Researcher: The target is an ArsR family transcriptional regulator from Streptomycetaceae, possibly a single domain of it: MSQEVLERLREASVPVFGNRYRAELMLALASADGRGVCLGDLAVARQVQASVYHAPMRALVEAGLARKLPRTVGERRRWYRRSDDDALWQCLADLLSRLAQAPVPMRVG

The starting binder is an antibody Fv: VH: QVQLVQSGAEVKKPGSSVKVSCKASGYTFTDSDIEWVRQAPGQGLEWMGIIFLHDGKTDYNQRFKGRVTITADESTSTAYMELSSLRSEDTAVYYCAREDPEPETDLGLWGQGTLVTVSS VL: DIVMTQTPLSLSVTPGQPASISCRSSQSLLDGAGNSDLHWYLQKPGQSPQLLIYEVSNRASGVPDRFSGSGSGTDFTLKISRVEAEDVGVYYCMQAIQSPVTFGQGTKLEIK

The two are predicted to dock like this:
């Protein structure tokens, strides 16, 4: 994902989802394998501080869209996974993919 | 509100054991692991260990391995730290702590501390 | 074990003047993602420690903006731009990147 597309996604994320980083975070959750998402690893990949993801991830957990994975001996980093509602997440992933593309220049409501 | 409230001060003899309790409130007890840290008078902070509340497993500072046991009782939302074979060097304030809920940082919220005095 | 070394161990500051505390780790605190796992705590007299700065430079909730943190890898600094009477206490740096969790020796800050 180019930095231009990422920044566009962040700008859309505020009015659509109420947080600048929520859209990219949900896209990461939708795309994750069975291990889920580690916020630190995502932050490095996106060249931001991990702290930008703390509030939006907590909101997703409170909404039941994500869950914090239990920590274990030897792994103190925080991992999260999307909820098990596959139908919901297919809808969300499609929405997020469309937001990551370019929006239509003109809309008539 | 999230709180950790510890048991009261104790005076112990060398060779005995002490068990300090840490009662959690204001959150789902198993959502955050409990860690223990001690501080000898006039000294710095020393991490003792952690209990991972989801599976009950523990990780101890090897300095205390064999003498420290950390347990939890989900039904009372209470964690415990037991230190056995007490010595005068174990005189300290013992703290329980959990991660801060925002920004989920280890040792973010602390109990009030429990003074344990080991007097020969 | 990762050894955390603070300097100075004691600081006496005139109110309104800046203060600076150094923390050096014996090993890099960069996690696998490149974030430094370095935190600062303040223990005010007679109180439990409280989180002050997390992940090097982020202020915990309610911490005044006169507190700032910086550094990376093995060298970290806590700065107070203007010391106030309520800032008295002992400051600790801490790492939790690997077990055991370890703290610096502490820096006692006093008012002249």
């Amino acid at each position: 994902m180019s930095q231009e597309v990422l920044e566009r996604l962040r700008e859309a994320s505020v009015p659509v989802f109420g947080n600048r980083y929520r859209a990219e975070l949900m896209l990461a959750l939708a795309s994750a394998d069975g291990r889920g998402v580690c916020l630190g690893d995502l932050a490095v990949a996106r060249q931001v501080q991990a702290s930008v993801y703390h509030a939006p991830m907590r909101a997703l957990v409170e909404a039941g869209l994500a869950r914090k994975l239990p920590r274990t001996v030897g792994e103190r980093r925080r991992w999260y996974r999307r909820s098990d509602d596959d139908a919901l997440w297919q809808c969300l992933a499609d929405l997020l993919s469309r937001l990551a593309q370019a929006p239509v220049p003109m809309r008539v409501g | 509100q999230v709180q950790l409230v510890q048991s009261g001060a104790e005076v112990k003899k060398p060779g005995s054991s002490v068990k300090v309790s840490c009662k959690a409130s204001g959150y789902t007890f198993t959502d955050s692991d409990i860690e223990w840290v001690r501080q000898a008078p006039g000294q710095g902070l020393e991490w003792m260990g952690i209990i991972f509340l989801h599976d009950g497993k523990t990780d101890y500072n090897q300095r205390f391995k064999g003498r420290v046991t950390i347990t939890a009782d989900e039904s009372t939302s209470t964690a415990y730290m037991e230190l056995s074979s007490l010595r005068s060097e174990d005189t300290a304030v013992y703290y329980c702590a959990r991660e801060d809920p925002e920004p989920e940082t280890d040792l973010g919220l602390w109990g009030q501390g429990t003074l344990v005095t080991v007097s020969s | 074990d990762i050894v955390m070394t603070q300097t100075p161990l004691s600081l006496s500051v005139t109110p309104g003047q800046p203060a600076s505390i150094s923390c050096r780790s014996s090993q890099s605190l960069l996690d696998g993602a490149g974030n430094s796992d370095l935190h600062w705590y303040l223990q005010k007299p007679g109180q439990s420690p409280q989180l002050l700065i997390y992940e090097v430079s982020n202020r915990a909730s309610g911490v005044p903006d006169r507190f700032s943190g910086s550094g990376s890898g093995t060298d970290f600094t806590l700065k107070i731009s203007r010391v106030e009477a309520e800032d008295v206490g002992v400051y600790y740096c801490m790492q939790a990147i690997q077990s055991p969790v370890t703290f610096g020796q502490g820096t006692k800050l006093e008012i002249k």

Where does it sit?

Modeller: It covers an arginine-rich stretch of the target, Lys68 to Tyr80, and a mostly helical patch, Gly40 to Arg58. Binder residues are marked VH or VL, target residues are unmarked, and numbering is sequential along each chain. All structures and outcomes are computed predictions, with nothing measured in a lab.

Researcher: What does the first step, VH P101W, do?

Modeller: VH Pro101, in CDR-H3, hydrogen bonds to Arg58 through its backbone. The mutation is predicted to be deleterious, so the start remains the template, our running best. No reliable pose emerges; tryptophan may be too bulky, or the loop may need proline's rigidity.

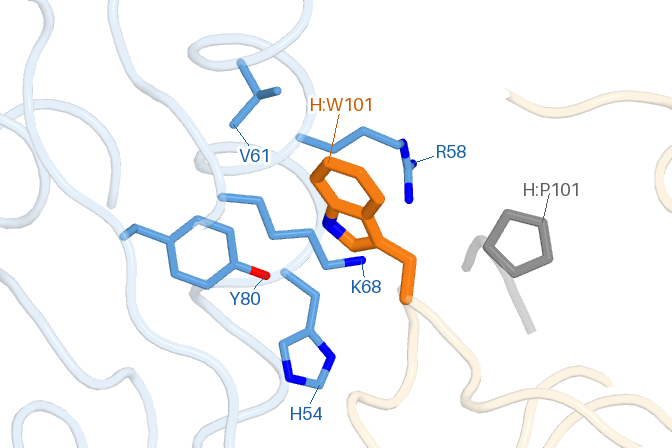
VH P101W near His54, Arg58 and Tyr80, with the old side chain gray, the new one orange and target residues blue. In every panel, a dashed line is a polar contact in that particular model; the discussion ignores those that don't recur across predictions.

Researcher: And VH F52G/VL S57R?

Modeller: VH Phe52, in CDR-H2, rests against Arg71, Thr72 and Val73, while VL Ser57, in CDR-L2, grazes Gln49. Predicted binding is far weaker, and the binder's placement is uncertain. Losing the ring could be responsible, as could adding positive charge near a basic site.

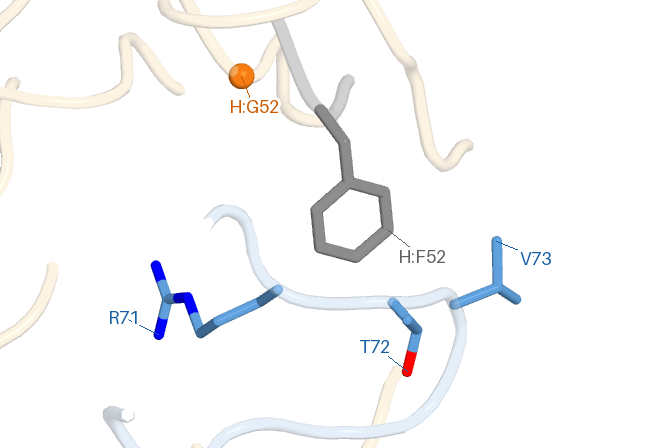
VH F52G beside Arg71, Thr72 and Val73.

Researcher: What about VH F52D/D55G?

Modeller: This replaces the same ring, plus VH Asp55, which lightly touches Thr72. The pair is far inferior by the score, with no dependable pose. Aspartate probably cannot supply the ring's broad surface, though glycine may also loosen the loop.

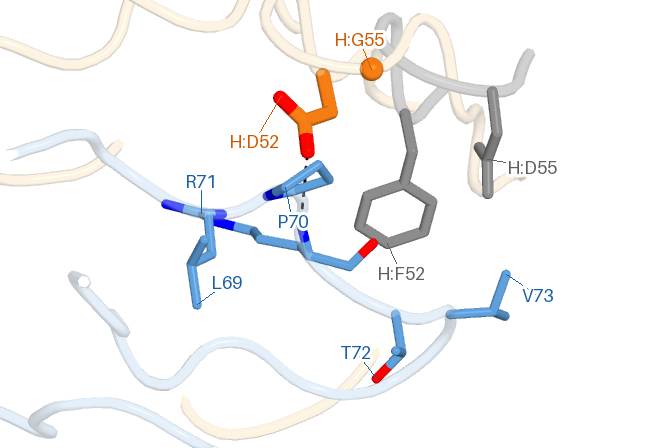
VH F52D/D55G with the target stretch from Leu69 to Val73.

Researcher: How does VH E104D/VL S99N fare?

Modeller: VH Glu104, in CDR-H3, forms a salt bridge with Lys68, hydrogen bonds to Tyr80, and holds Arg78 by packing and a backbone hydrogen bond. VL Ser99, in CDR-L3, has no consistent contact. Predicted binding is stronger, and this becomes the template. VH Asp104 keeps those interactions and adds a salt bridge to Arg78, while VL Asn99 hydrogen bonds to Arg76. The shorter acid may fit better and the amide may reach farther; either could explain the gain.

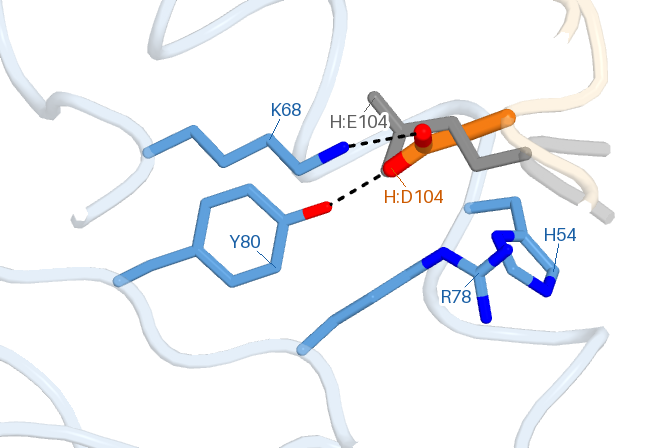
VH E104D among His54, Lys68, Arg78 and Tyr80.

Researcher: What happens with VH E35Y/VL E55Y?

Modeller: VH Glu35, in CDR-H1, pairs with Arg76, and VL Glu55, in CDR-L2, hydrogen bonds to His54. The step is predicted to be strongly deleterious. With no trustworthy pose, I can only suggest that the neutral rings sacrifice charge attraction or crowd the interface.

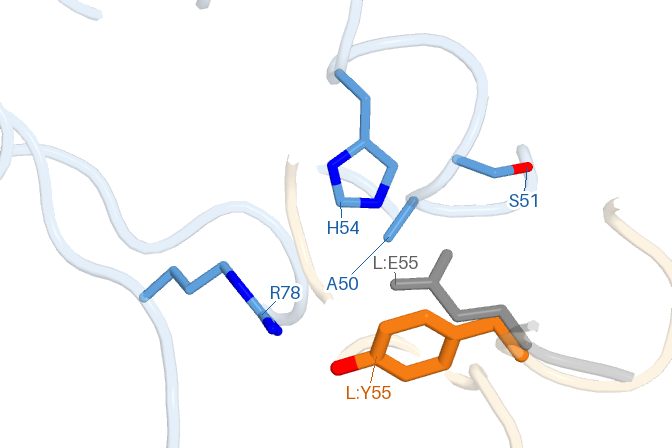
VL E55Y laid onto the template's pose, near Ala50, Ser51, His54 and Arg78.

Researcher: And VH D59L?

Modeller: VH Asp59, in CDR-H2, has no stable partner on the target here. The variant is inferior by the score. Leucine reaches Val73, but the binder shifts, and VH Asp104 and VH Asp106 lose their salt bridges to Arg78. A small hydrophobic contact apparently does not repay that loss.

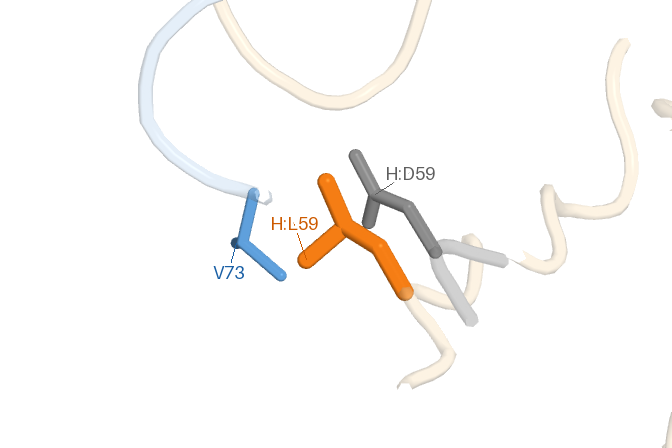
VH D59L next to Val73.

Researcher: What does VL D31L do?

Modeller: VL Asp31, in CDR-L1, only brushes Gly40. The mutation is predicted to be beneficial and joins the template. Leucine lies against Arg77, plausibly using the hydrocarbon part of that side chain. The pose also moves: VH Asp33 and VH Glu99 now pack against Arg71, although VH Glu99 loses its salt bridge to Lys68. The benefit may therefore extend beyond the local contact.

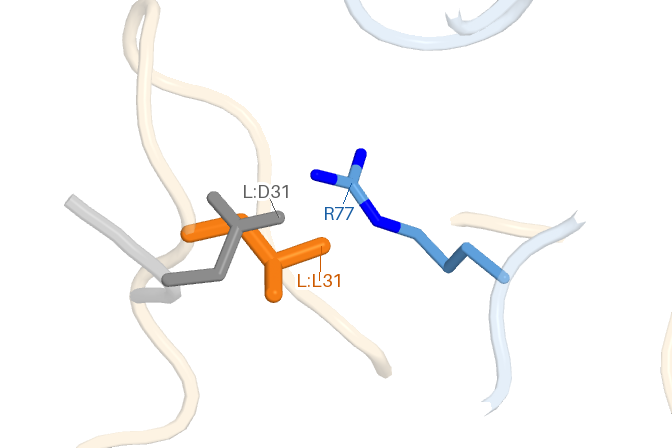
VL D31L beside Arg77, with the old binder laid onto the new pose.

Researcher: How about VH D106S?

Modeller: VH Asp106, in CDR-H3, forms salt bridges with Arg71 and Arg76. Serine is superior by the score and is carried forward. It hydrogen bonds to both arginines, and VH Glu35 gains a salt bridge to Arg71. With several acids clustered here, a small neutral group may ease their mutual repulsion while preserving polar contacts.

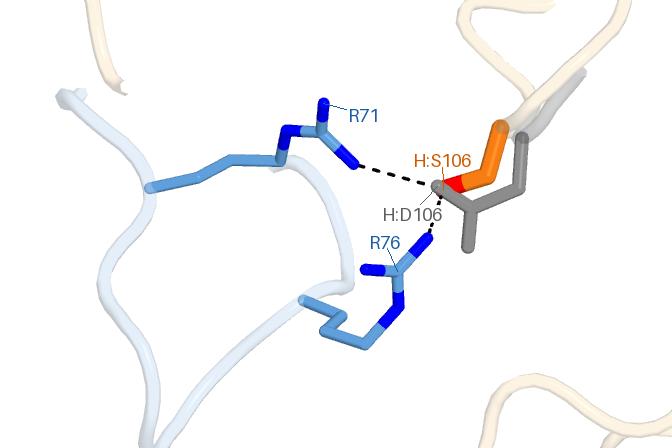
VH D106S with Arg71 and Arg76.

Researcher: What comes of VH F52Q/D59W?

Modeller: VH Phe52 still covers Arg71 to Val73, and VH Asp59 now touches Val73. Predicted binding is much weaker. Glutamine keeps Thr72 and Val73, hydrogen bonding to the latter's backbone, but gives up Arg71; tryptophan sits on Val73. VH Glu35 also loses its bridge to Arg71, so a poorer hold on that arginine is a plausible cause, though neither mutation is isolated.

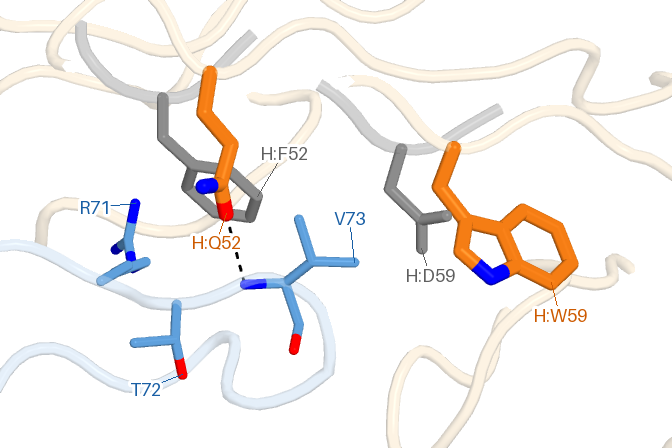
VH F52Q/D59W facing Arg71, Thr72 and Val73.

Researcher: And VL N35I/Y54R?

Modeller: VL Asn35, in CDR-L1, contacts Val44. The framework residue VL Tyr54 lies against Ala50 and His54, hydrogen bonding to His54 and the Ser51 backbone. Together the mutations are predicted to be highly deleterious, leaving no credible pose. Arginine may be a poor substitute for a ring against this helix, but the isoleucine could contribute too.

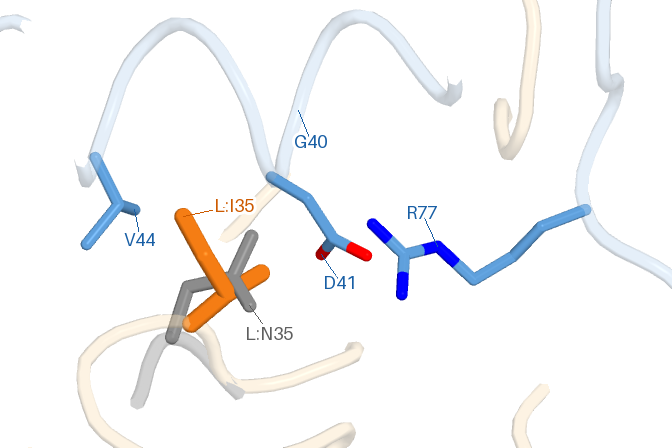
VL N35I laid onto the template's pose, near Gly40, Asp41, Val44 and Arg77.

Researcher: What about VL E55D?

Modeller: In this template VL Glu55 just skims Gly40 and Arg77. With aspartate, predicted binding is weaker. It still grazes Gly40, but VL Tyr54 loses its Ala50 packing and His54 hydrogen bond, and VL Ser57 loses its bond to Gln49. Shortening the acid seems to unsettle its neighbours.

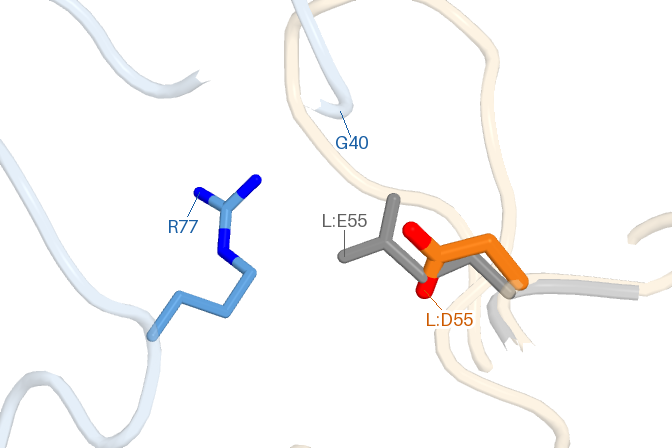
VL E55D near Gly40 and Arg77.

Researcher: How does VH F52Y/VL A96V compare?

Modeller: VH Phe52 has its usual contacts from Arg71 to Val73, and VL Ala96, in CDR-L3, makes a backbone hydrogen bond to Arg76. This step is inferior by the score. Both replacements keep those contacts, with mixed gains and losses elsewhere, so the contacts offer no clear explanation.

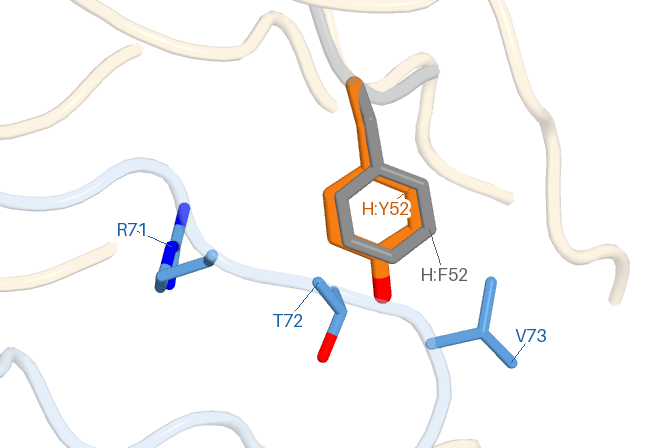
VH F52Y against Arg71, Thr72 and Val73.

Researcher: What does VL N99L do?

Modeller: VL Asn99 hydrogen bonds to Arg76. Predicted binding is far weaker with leucine, which cannot make that side-chain bond and merely brushes Val73. VH Asp31 also loses backbone bonds to Lys68 and Arg78, and VH Glu35 its bridge to Arg71. A polar partner for Arg76 probably helps seat the wider interface.

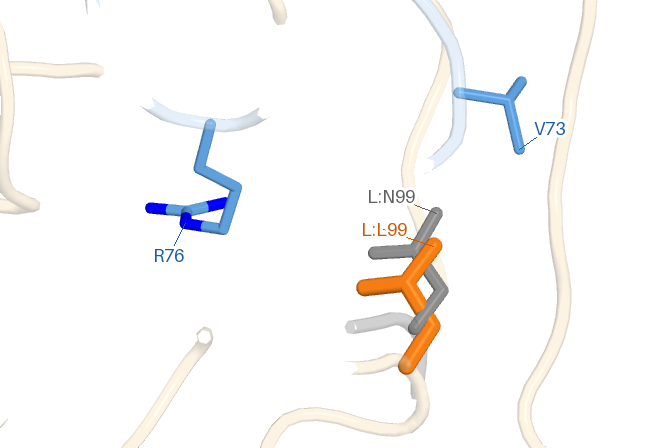
VL N99L with Val73 and Arg76.

Researcher: And VH D33N/VL N99D?

Modeller: VH Asp33, in CDR-H1, packs against Arg71 and forms a salt bridge with it, while VL Asn99 has its bond to Arg76. The pair is predicted to be neutral, so the template stays. VH Asn33 scarcely reaches Arg71, whereas VL Asp99 makes a salt bridge to Arg76. The loss and gain may cancel.

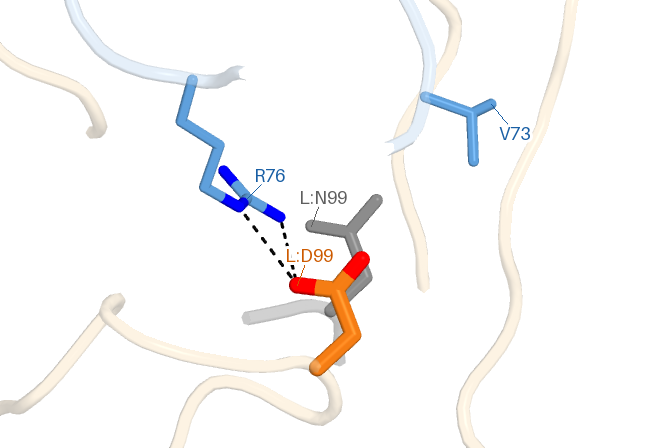
VL N99D beside Val73 and Arg76.

Researcher: What happens with VH E102M?

Modeller: VH Glu102, in CDR-H3, leans on His54 and pairs with Arg58. Predicted binding is about the same, and the mutation is not kept. Methionine nestles against His54, Met57, Arg58 and Tyr80, so broader packing seems to make up for the salt bridge.

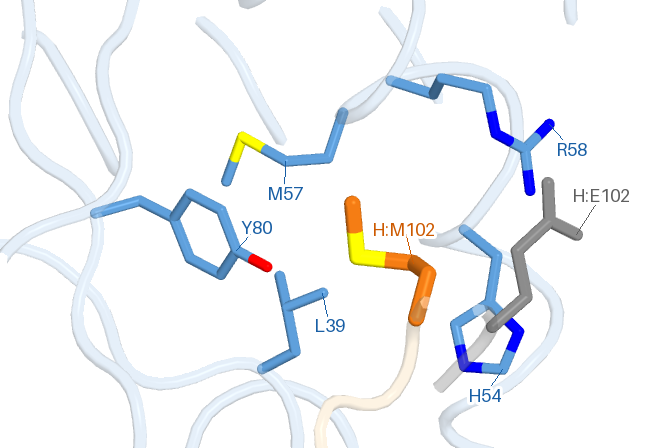
VH E102M among His54, Met57, Arg58 and Tyr80.

Researcher: How about VH E35S?

Modeller: VH Glu35 bridges both Arg71 and Arg76. Serine is far inferior by the score and yields no reliable pose. It presumably lacks the reach and charge these arginines need, which also fits the earlier step that put tyrosine here.

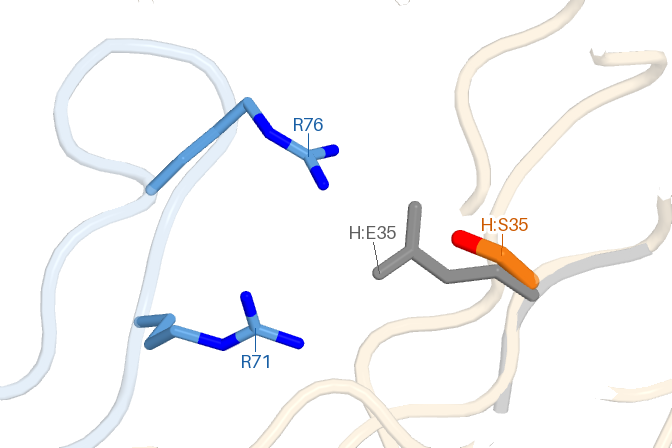
VH E35S laid onto the template's pose, with Arg71 and Arg76.

Researcher: And VH P103S/VL S57Q?

Modeller: VH Pro103, in CDR-H3, rests on His54, and VL Ser57 makes a backbone hydrogen bond to Gln49. The step is predicted to be beneficial, and both mutations enter the template. VL Gln57 keeps that bond, VH Ser103 only grazes His54, and VH Glu102 loses its packing there. These contacts do not explain the improvement.

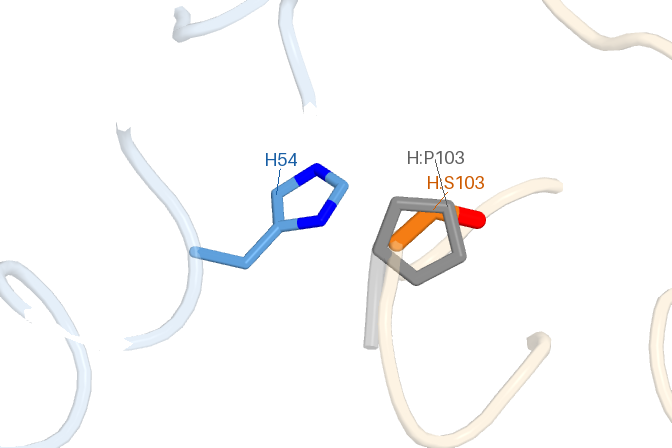
VH P103S next to His54.

Researcher: Which design is best overall?

Modeller: That latest template, with VH P103S/E104D/D106S and VL D31L/S57Q/S99N, is far superior to the start by the score: VH: QVQLVQSGAEVKKPGSSVKVSCKASGYTFTDSDIEWVRQAPGQGLEWMGIIFLHDGKTDYNQRFKGRVTITADESTSTAYMELSSLRSEDTAVYYCAREDPESDTSLGLWGQGTLVTVSS VL: DIVMTQTPLSLSVTPGQPASISCRSSQSLLLGAGNSDLHWYLQKPGQSPQLLIYEVQNRASGVPDRFSGSGSGTDFTLKISRVEAEDVGVYYCMQAIQNPVTFGQGTKLEIK

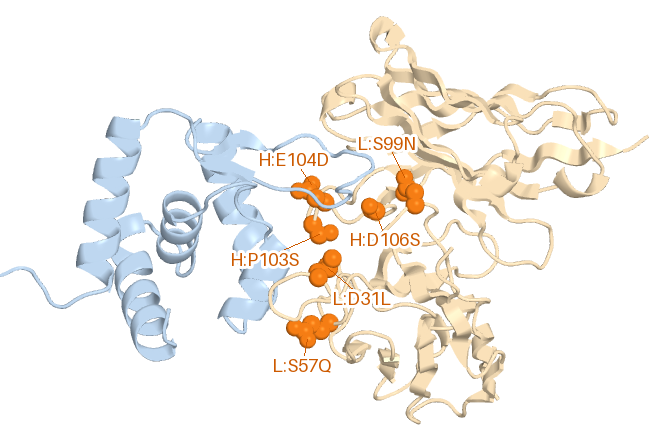
The whole final complex, target pale blue and binder pale orange, with side chains that differ from the start as orange spheres.

Researcher: So what does this target want from a binder?

Modeller: The predictions favor acids facing its basic stretch: glutamate at VH 35 for Arg71 and Arg76, supported by VH Asp33, VH Glu99 and VH Asp104. More charge is not always better, since serine is preferred to aspartate at VH 106, and leucine at VL 31 against Arg77. They also favor a polar partner for Arg76 at VL 99, and accept either glutamate or methionine at VH 102.

Aromatic packing comes from VH Phe52 on Arg71 to Val73 and VL Tyr54 on the helix, though both are altered only in paired mutations. The predictions argue against replacing those rings, removing the acid at VH 35, shortening VL Glu55, or placing tryptophan at VH 101 or leucine at VH 59 or VL 99.